# Side-chain variants of a minibinder against ketol-acid reductoisomerase

The target was the N-terminal Rossmann domain of ketol-acid reductoisomerase (NADP(+)), or KARI, from *Rubrobacter xylanophilus*.

Target sequence: MARVYREGDIGNEIAQKRIAVLGFGSQGHAHALNLRDSGCEVTVGLYRGSASWPKAEEAGLRVAEIPETVRWAEVVMMLLPDERQPPVFREQVAPNLAEGNLMLFAHGFNVHFNQVSVPPEVDLGLVAPKGPGHVLRSLYEEGKGMPALFAVGRDATGQARDLVLSYAKGIGCARAGVLET

Starting binder sequence: GGEARYILRRLLKAYGLTIEHFNAAFQQLARENPEFAEILANIDEEDEDKLLVLTILVLDYIERLQAAAGIDDDDDQ

Co-folded model of the target and the binder:
Amino acid sequence: MARVYREGDIGNEIAQKRIAVLGFGSQGHAHALNLRDSGCEVTVGLYRGSASWPKAEEAGLRVAEIPETVRWAEVVMMLLPDERQPPVFREQVAPNLAEGNLMLFAHGFNVHFNQVSVPPEVDLGLVAPKGPGHVLRSLYEEGKGMPALFAVGRDATGQARDLVLSYAKGIGCARAGVLET
Amino acid sequence: GGEARYILRRLLKAYGLTIEHFNAAFQQLARENPEFAEILANIDEEDEDKLLVLTILVLDYIERLQAAAGIDDDDDQ
Repeated sequence: MARVYREGDIGNEIAQKRIAVLGFGSQGHAHALNLRDSGCEVTVGLYRGSASWPKAEEAGLRVAEIPETVRWAEVVMMLLPDERQPPVFREQVAPNLAEGNLMLFAHGFNVHFNQVSVPPEVDLGLVAPKGPGHVLRSLYEEGKGMPALFAVGRDATGQARDLVLSYAKGIGCARAGVLET
Repeated sequence: GGEARYILRRLLKAYGLTIEHFNAAFQQLARENPEFAEILANIDEEDEDKLLVLTILVLDYIERLQAAAGIDDDDDQ
């Protein structure tokens, strides 16, 4: 039987982690702001010259280049445009992941889980809010949440499931419900 | 209840869709997906968790249809 997880079912492990949000578009801005407002330590990873760089700084977020951000982080969420994700992952993300990190994607499950070479010592998960990022942010600000799917693709640490769920809670999705897929 | 309905209306509006579009997707998924149909057949109206599961699955289905139609309106970056 499918189970919906809500706030009371999920811990706050994500609040103890350094979190990289890669990208600051519709989903990226919502994840970064919701996590920050949940008390998490967040850096937005962007390429130098990105139009999003000044926008993220104006929002009060720390911004760094992608390789530096990944090296700093314990949890990395990929929210760049789909066409950018494979080359950026291969060239800038994967080489900088460390043992015990959690690598997260928000969509493209079959493409990313099957085609992206995440190092075997790194946990792999999916957190997919079911709606646009601007609504994810505005619902959070209202004290509400957007429902989400989650999945654990690999659990190298034994902690992946709890941390993936905690991330979903940190962006507000557990207020509405999070379903394992 | 009322909060779940509010959130659903917000999401449908953001997609440019109506409750009628949601209901049509619901019925199509019920025809296509035996697991979805089984959950629906065994639900009582007081089982909020199962109703939410069905709602999430329909929203996911709608997102997949929009992606297949090339509706990926994104002003990222």

All structures and outcomes described here were predicted by computation, and none was measured in an experiment.

## Design 1

The binder mutations Ile7Trp and Gln77Tyr left the modelled interface about as good as at the start. Ile7 had rested on target Leu139, whereas the tryptophan lay against Pro147. At the binder's C-terminus, Tyr77 kept the glutamine's contact with target Pro81 and also reached Tyr47 and Arg84. These gains may have been offset by losses at binder Leu11 and Ala14. The starting design was retained.

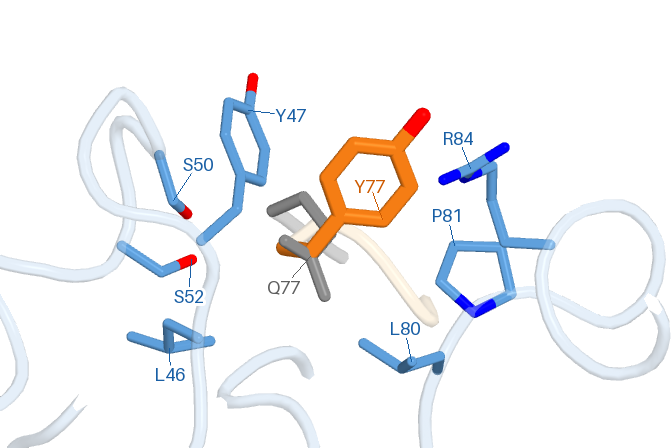
Gln77Tyr near target Tyr47, Pro81 and Arg84, with the old side chain gray, the new one orange and target residues blue. The close-ups each come from a single predicted structure, whose polar contacts are dashed; the discussion ignores those that don't recur across predictions.

## Design 2

Val53Met with Asp60Tyr was strongly disfavored by the calculation. In binder helix 4, Asp60 had formed a salt bridge with target Lys130 and touched Leu149. Tyrosine still lay against the lysine but offered no opposite charge, while Met53 kept target Leu179 and lost Ala2. The missing salt bridge was a plausible cause, although the mutations were not tested separately. Neither was kept.

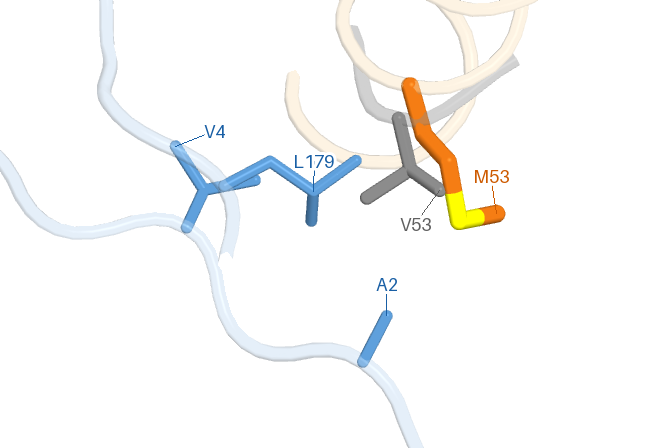
Val53Met beside target Ala2, Val4 and Leu179.

## Design 3

His21Glu and Gln77Asp made no appreciable difference. Binder position 21, in helix 2, had no lasting contact with the target in either form. Asp77 settled against target Gly23, Phe24 and Leu80 and hydrogen-bonded to the backbone of Phe24 and Gly25. This closer engagement of the tail brought no net benefit, and the starting design stayed in place.

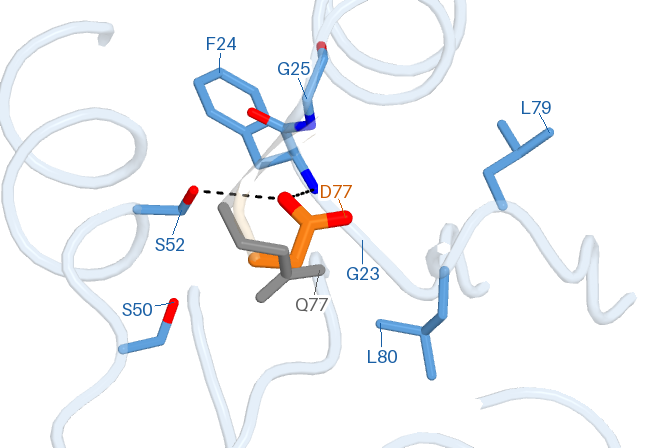
Gln77Asp near target Gly23, Phe24, Gly25 and Leu80.

## Design 4

With Leu52Arg and Asp73Tyr, the modelled interface improved slightly. In helix 4, Arg52 preserved the leucine's contact with target Val4 and extended to Arg6, despite their like charges, while binder Asp49 lost its salt bridge to that arginine. In the tail, Tyr73 met target Pro132, where the aspartate had found no stable partner. Aromatic rings pack well on proline, which may have outweighed the poorer electrostatics. Both mutations were carried forward.

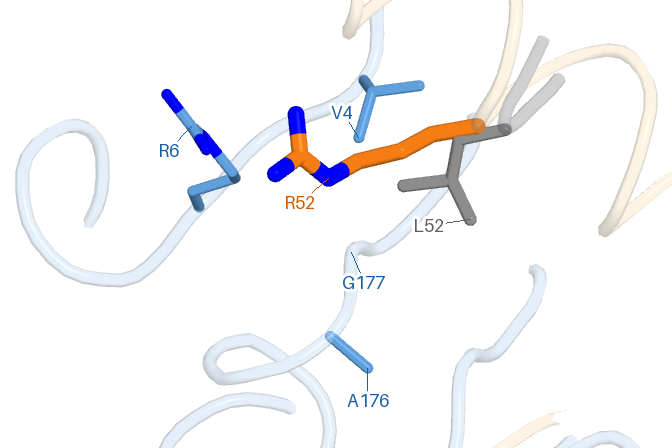
Leu52Arg beside target Val4, Arg6 and Ala176.

## Design 5

Adding Asp49Trp and Arg52Trp to the best design so far made the modelled interface deteriorate sharply. Asp49 had only grazed target Val4 and Arg6, and its replacement lay against Arg3. Trp52 kept target Val4 but exchanged Arg6 for Pro147 and Ala176. Farther away, binder Tyr15 lost its hydrogen bond to the backbone of target Lys130, suggesting that the bulky rings had shifted the binder. Both were discarded.

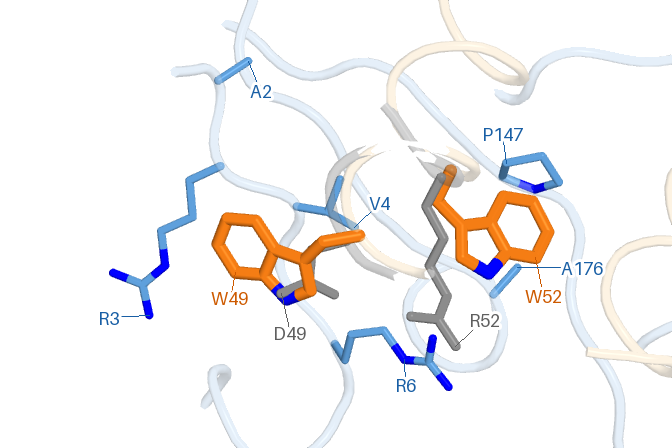
Arg52Trp and Asp49Trp near target Arg3, Val4, Arg6 and Pro147.

## Design 6

The calculation strongly disfavored Leu59Asp with Asp60Arg, and the pair was dropped. Both original helix 4 residues had lain against target Lys130, with Asp60 pairing with its charge. The variant could not be placed reliably on the target, so its contacts were unknown. Putting arginine beside the lysine while removing a nonpolar neighbor probably spoiled this site.

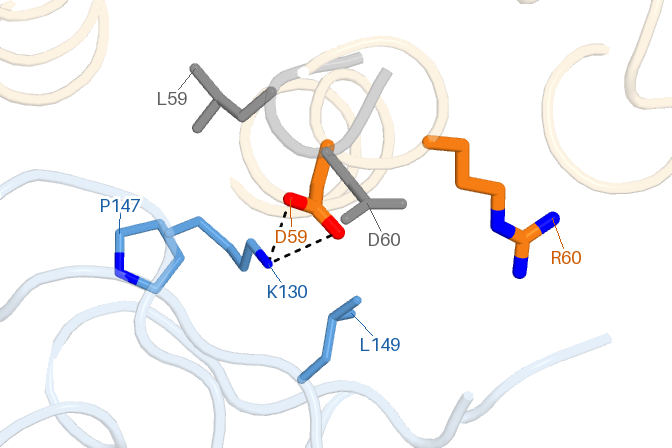
Leu59Asp and Asp60Arg with target Lys130, Pro147 and Leu149.

## Design 7

Leu11Trp and Glu63Asp caused a large deterioration in the modelled interface. In helix 1, Leu11 had fitted against target Val135, Met146 and Pro147. Tryptophan left this nonpolar patch for Gly131 and the backbone of Lys130, perhaps because it was too large. Binder Asp63 kept the salt bridge to target Lys130 but lacked the longer glutamate's hydrogen bond to the Gly131 backbone. Neither mutation was retained.

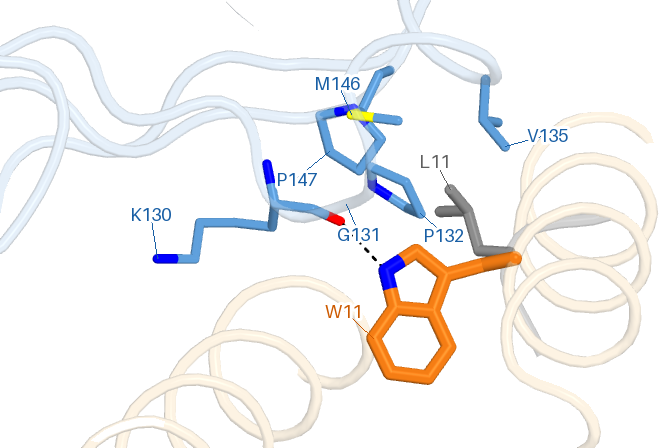
Leu11Trp among target Lys130, Gly131, Val135, Met146 and Pro147.

## Design 8

Leu11Ile with Ile43Ala was slightly favored by the calculation. Ile11 stayed on target Met146 and Pro147, as suited an aliphatic side chain, but no longer reached Val135. Binder loop position 43 had no persistent target contact before or after. Binder Tyr6 gained packing against target Glu142, while Tyr15 lost its hydrogen bond to the target's Lys130 backbone. The contacts did not clearly explain the gain. This became the best design so far.

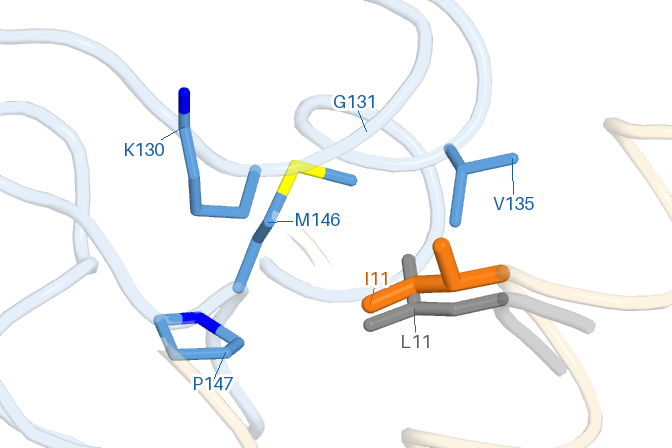
Leu11Ile beside target Val135, Met146 and Pro147.

## Design 9

Arg10Asn and Asp76Leu were together neutral in the calculation and were not adopted. In helix 1, Arg10 had hydrogen-bonded to target Ser138, touched Leu139 and formed a salt bridge with Glu142, whereas asparagine merely brushed Val135. Leu76 gave up the aspartate's contacts with target Gly25 and Ser26. A restored salt bridge between binder Asp49 and target Arg6 may have compensated in part.

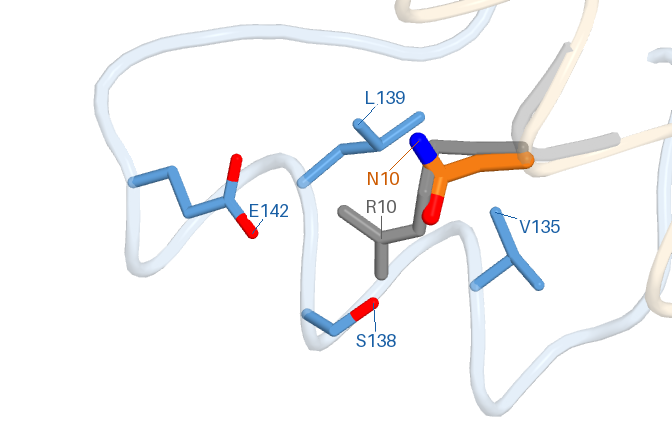
Arg10Asn near target Val135, Ser138, Leu139 and Glu142.

## Design 10

After Ile11Val and Gln77Asn, the modelled interface was neither better nor worse. The smaller Val11 touched target Gly131 in place of Met146 and Pro147, and binder residue 77 remained at the fringe of the interface. Binder Asp49 again paired with target Arg6, possibly balancing the lost nonpolar packing. The best design so far was unchanged.

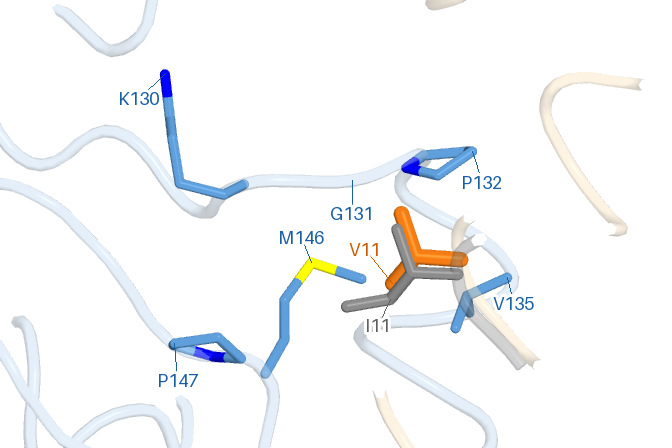
Ile11Val beside target Gly131, Met146 and Pro147.

## Design 11

Ala14Gly with Leu59Met came out about level with the best design so far. In helix 1, Ala14 had rested its methyl group on target Pro132, which glycine scarcely reached. Met59 likewise made only glancing contact with target Lys130, against which the leucine had packed. The looser packing was tolerated, but the pair was not carried forward.

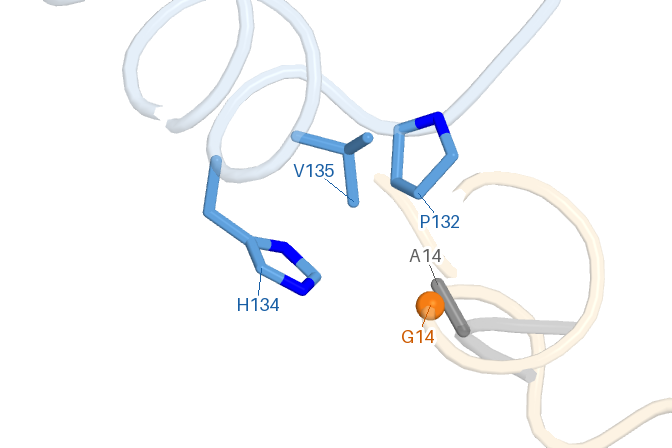
Ala14Gly beside target Pro132, His134 and Val135.

## Design 12

Arg10Asn combined with Ala14Tyr was disfavored by the calculation and set aside. Asn10 again lost the arginine's interactions with target Ser138, Leu139 and Glu142, while Tyr14 spread from target Pro132 onto His134 and Val135. Because Arg10Asn had been tolerated in design 9, albeit with another partner, the tyrosine was the likelier cause. Its ring may have crowded the site even as it added contacts.

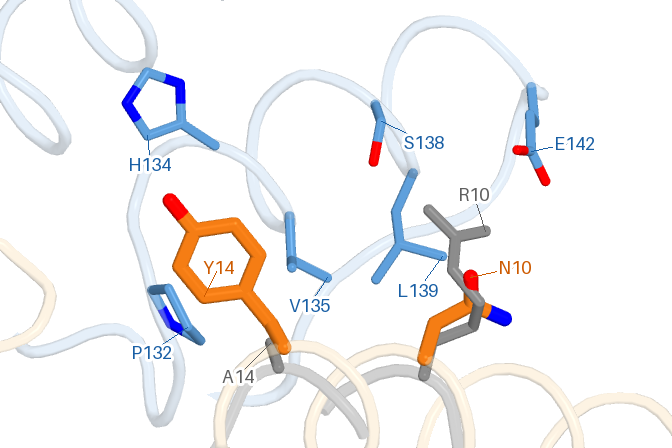
Ala14Tyr and Arg10Asn near target Pro132, His134, Val135 and Glu142.

## Design 13

With Ala14Gly and Lys50Asp, the modelled interface improved. Gly14 again only skimmed target Pro132, and Asp50 touched target Met1 as the lysine had. Elsewhere, binder Tyr15 gained a hydrogen bond to the backbone of target Gly131, and binder Asp49 recovered its salt bridge with target Arg6.

Since Ala14Gly had brought no gain alongside Leu59Met, the charge reversal may have contributed, perhaps by making this end of helix 4 more attractive to the target's N-terminal arginines. Neither mutation was tested alone, and both entered the best design so far.

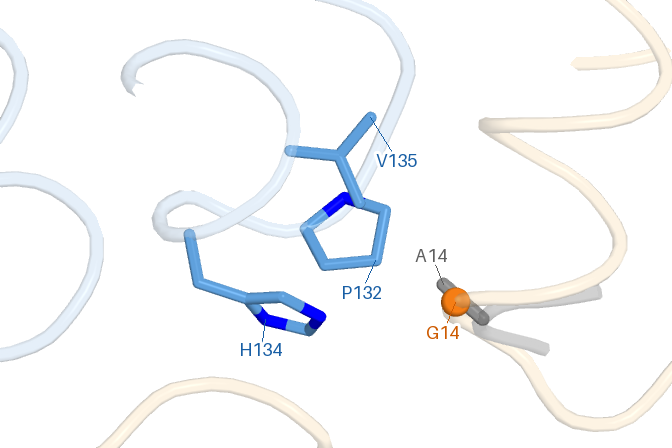
Ala14Gly with target Pro132, His134 and Val135.

## Design 14

The calculation was indifferent to Asp74Thr and Gln77Asn, which were not kept. Asp74 had lain against target Ser26 and Gln27, whereas threonine hardly met Ser26. Binder residue 77 traded a faint contact with target Ser52 for an equally faint one with His134. Binder Asp75 gained hydrogen bonds to target Ser26 and the His134 backbone, suggesting that the tail could rearrange at little cost.

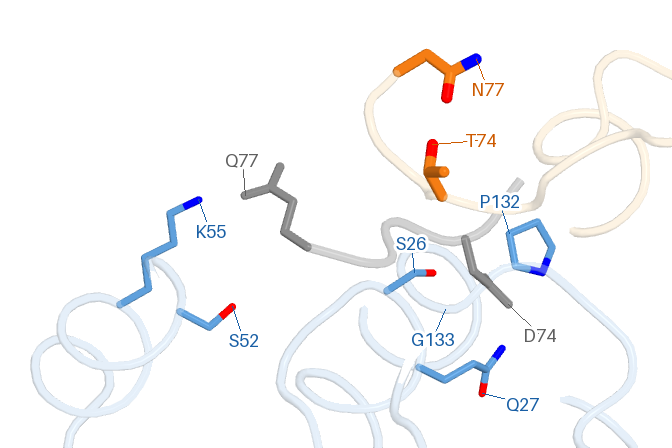
Asp74Thr and Gln77Asn near target Ser26, Gln27 and Ser52.

## Design 15

Tyr15Val and Asp50Ile left the quality of the modelled interface essentially unchanged. Val15 still touched target Pro132 but lost the tyrosine's packing and hydrogen bond at Gly131, and Ile50 largely withdrew from target Met1. Binder Tyr73 came to lie against Gly131 and may have partly replaced the missing ring. The best design so far kept Tyr15 and Asp50.

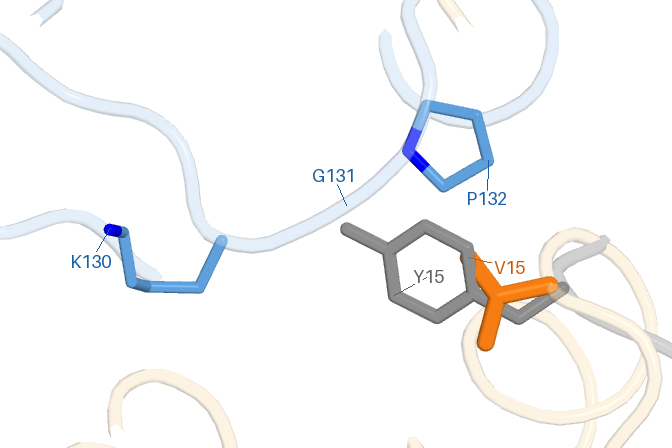
Tyr15Val beside target Lys130, Gly131 and Pro132.

## Design 16

On introduction of Tyr6Lys and Arg52Tyr, the modelled interface deteriorated. In helix 1, Tyr6 had hydrogen-bonded to target Glu142 and rested on Lys144. Its replacement held no lasting contact, possibly because Lys144 repelled it. Tyr52 kept target Val4 and Arg6, removed the like-charge pairing and hydrogen-bonded to the Ala176 backbone. The contacts thus pointed to binder position 6 without proving it responsible. Both mutations were dropped.

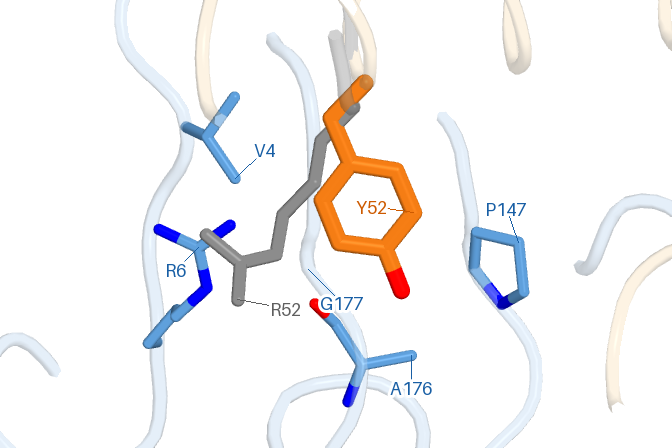
Arg52Tyr near target Val4, Arg6 and Ala176.

## Design 17

Asp60Trp with Gln77Glu was disfavored by the calculation and was not retained. Trp60 stayed against target Leu149 but lost both the packing and the salt bridge with Lys130. Glu77, replacing a nearly free glutamine, paired with target Arg84 and lay against Tyr47 and Pro81. As in design 2, removal of Asp60 accompanied a poorer result, and the new tail contacts apparently could not make up for it.

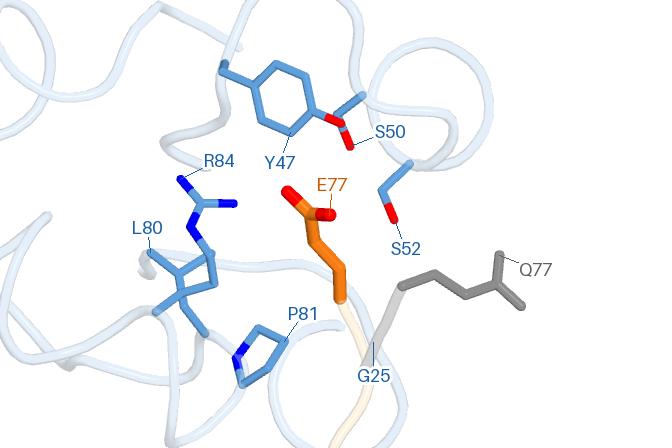
Gln77Glu near target Gly25, Tyr47, Pro81 and Arg84.

## Design 18

Gln28Glu and Glu46Asp had little net effect on the modelled interface. Binder position 28, in helix 2, and position 46, in a loop, engaged the target neither before nor after mutation, which was consistent with this result. Contacts shifted elsewhere, including loss of the salt bridge between binder Asp49 and target Arg6. Neither mutation was adopted.

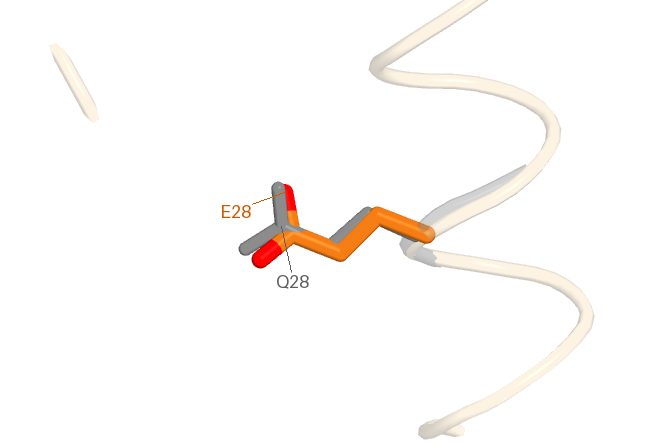
Gln28Glu, with no target residue near enough to be shown.

## Design 19

Ile56Asn and Glu63Phe were heavily disfavored by the calculation and were discarded. In helix 4, Ile56 had covered target Pro147, Leu149 and Leu179. Asparagine hydrogen-bonded to the Ala148 backbone but lost Pro147 and set a polar amide against the leucines. Phe63 turned to target His107, abandoning the glutamate's salt bridge with Lys130 and its hydrogen bond to the Gly131 backbone. Either change in chemistry could have accounted for the decline.

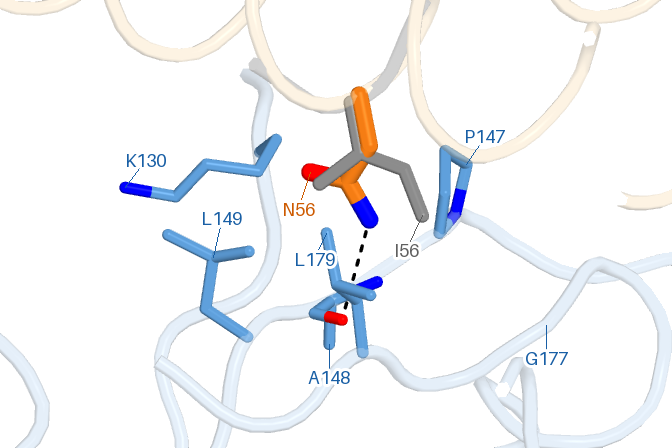
Ile56Asn among target Pro147, Ala148, Leu149 and Leu179.

## The final design and the target's preferences

Design 13 was the best overall and was strongly favored over the start, with a confidently predicted interface. It carried Leu11Ile, Ala14Gly, Ile43Ala, Lys50Asp, Leu52Arg and Asp73Tyr.

Final binder sequence: GGEARYILRRILKGYGLTIEHFNAAFQQLARENPEFAEILANADEEDEDDLRVLTILVLDYIERLQAAAGIDYDDDQ

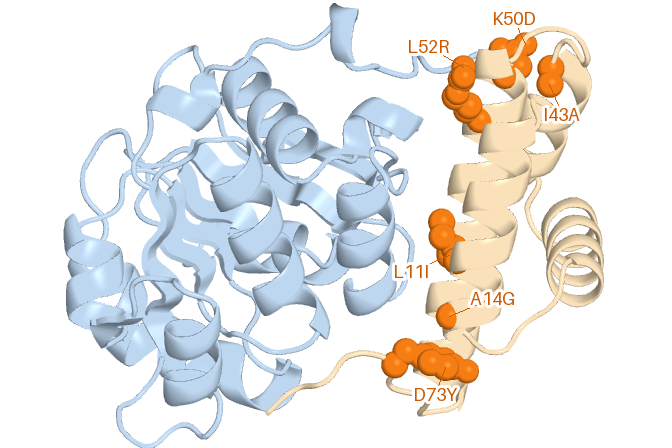
The final complex, with the target pale blue, the binder pale orange and the side chains that differ from the start shown as orange spheres.

Binder helices 1 and 4 carried the modelled interface. On helix 4, the predictions favored acidic side chains at positions 60 and 63, which joined Leu59 around target Lys130. Every design that altered either acid fared worse, although each also carried another mutation. Beside them, the aliphatic Val53, Ile56 and Leu57 covered the nonpolar surface formed by target Val4, Pro147, Leu149 and Leu179. Acidic residues at binder positions 49 and 50 appeared to suit the target's N-terminal segment, where Asp49 paired with Arg6.

On helix 1, the predictions favored a medium-sized aliphatic residue at position 11 against target Met146 and Pro147, a small residue at position 14, and tyrosine at position 6 for target Glu142 and Lys144. Binder Arg10 and Tyr15 supplied polar contacts, but each was replaced in one design without net loss. Added contacts from the tail's last residue brought no evident advantage.

The calculations argued against removing or reversing the negative charge around target Lys130 and against a polar residue at binder position 56. They also disfavored designs with tryptophan at position 11, tryptophans at 49 and 52 together, or tyrosine at 14. Overall, they favored matching charge and side-chain size along the two helices over simply touching more of the target.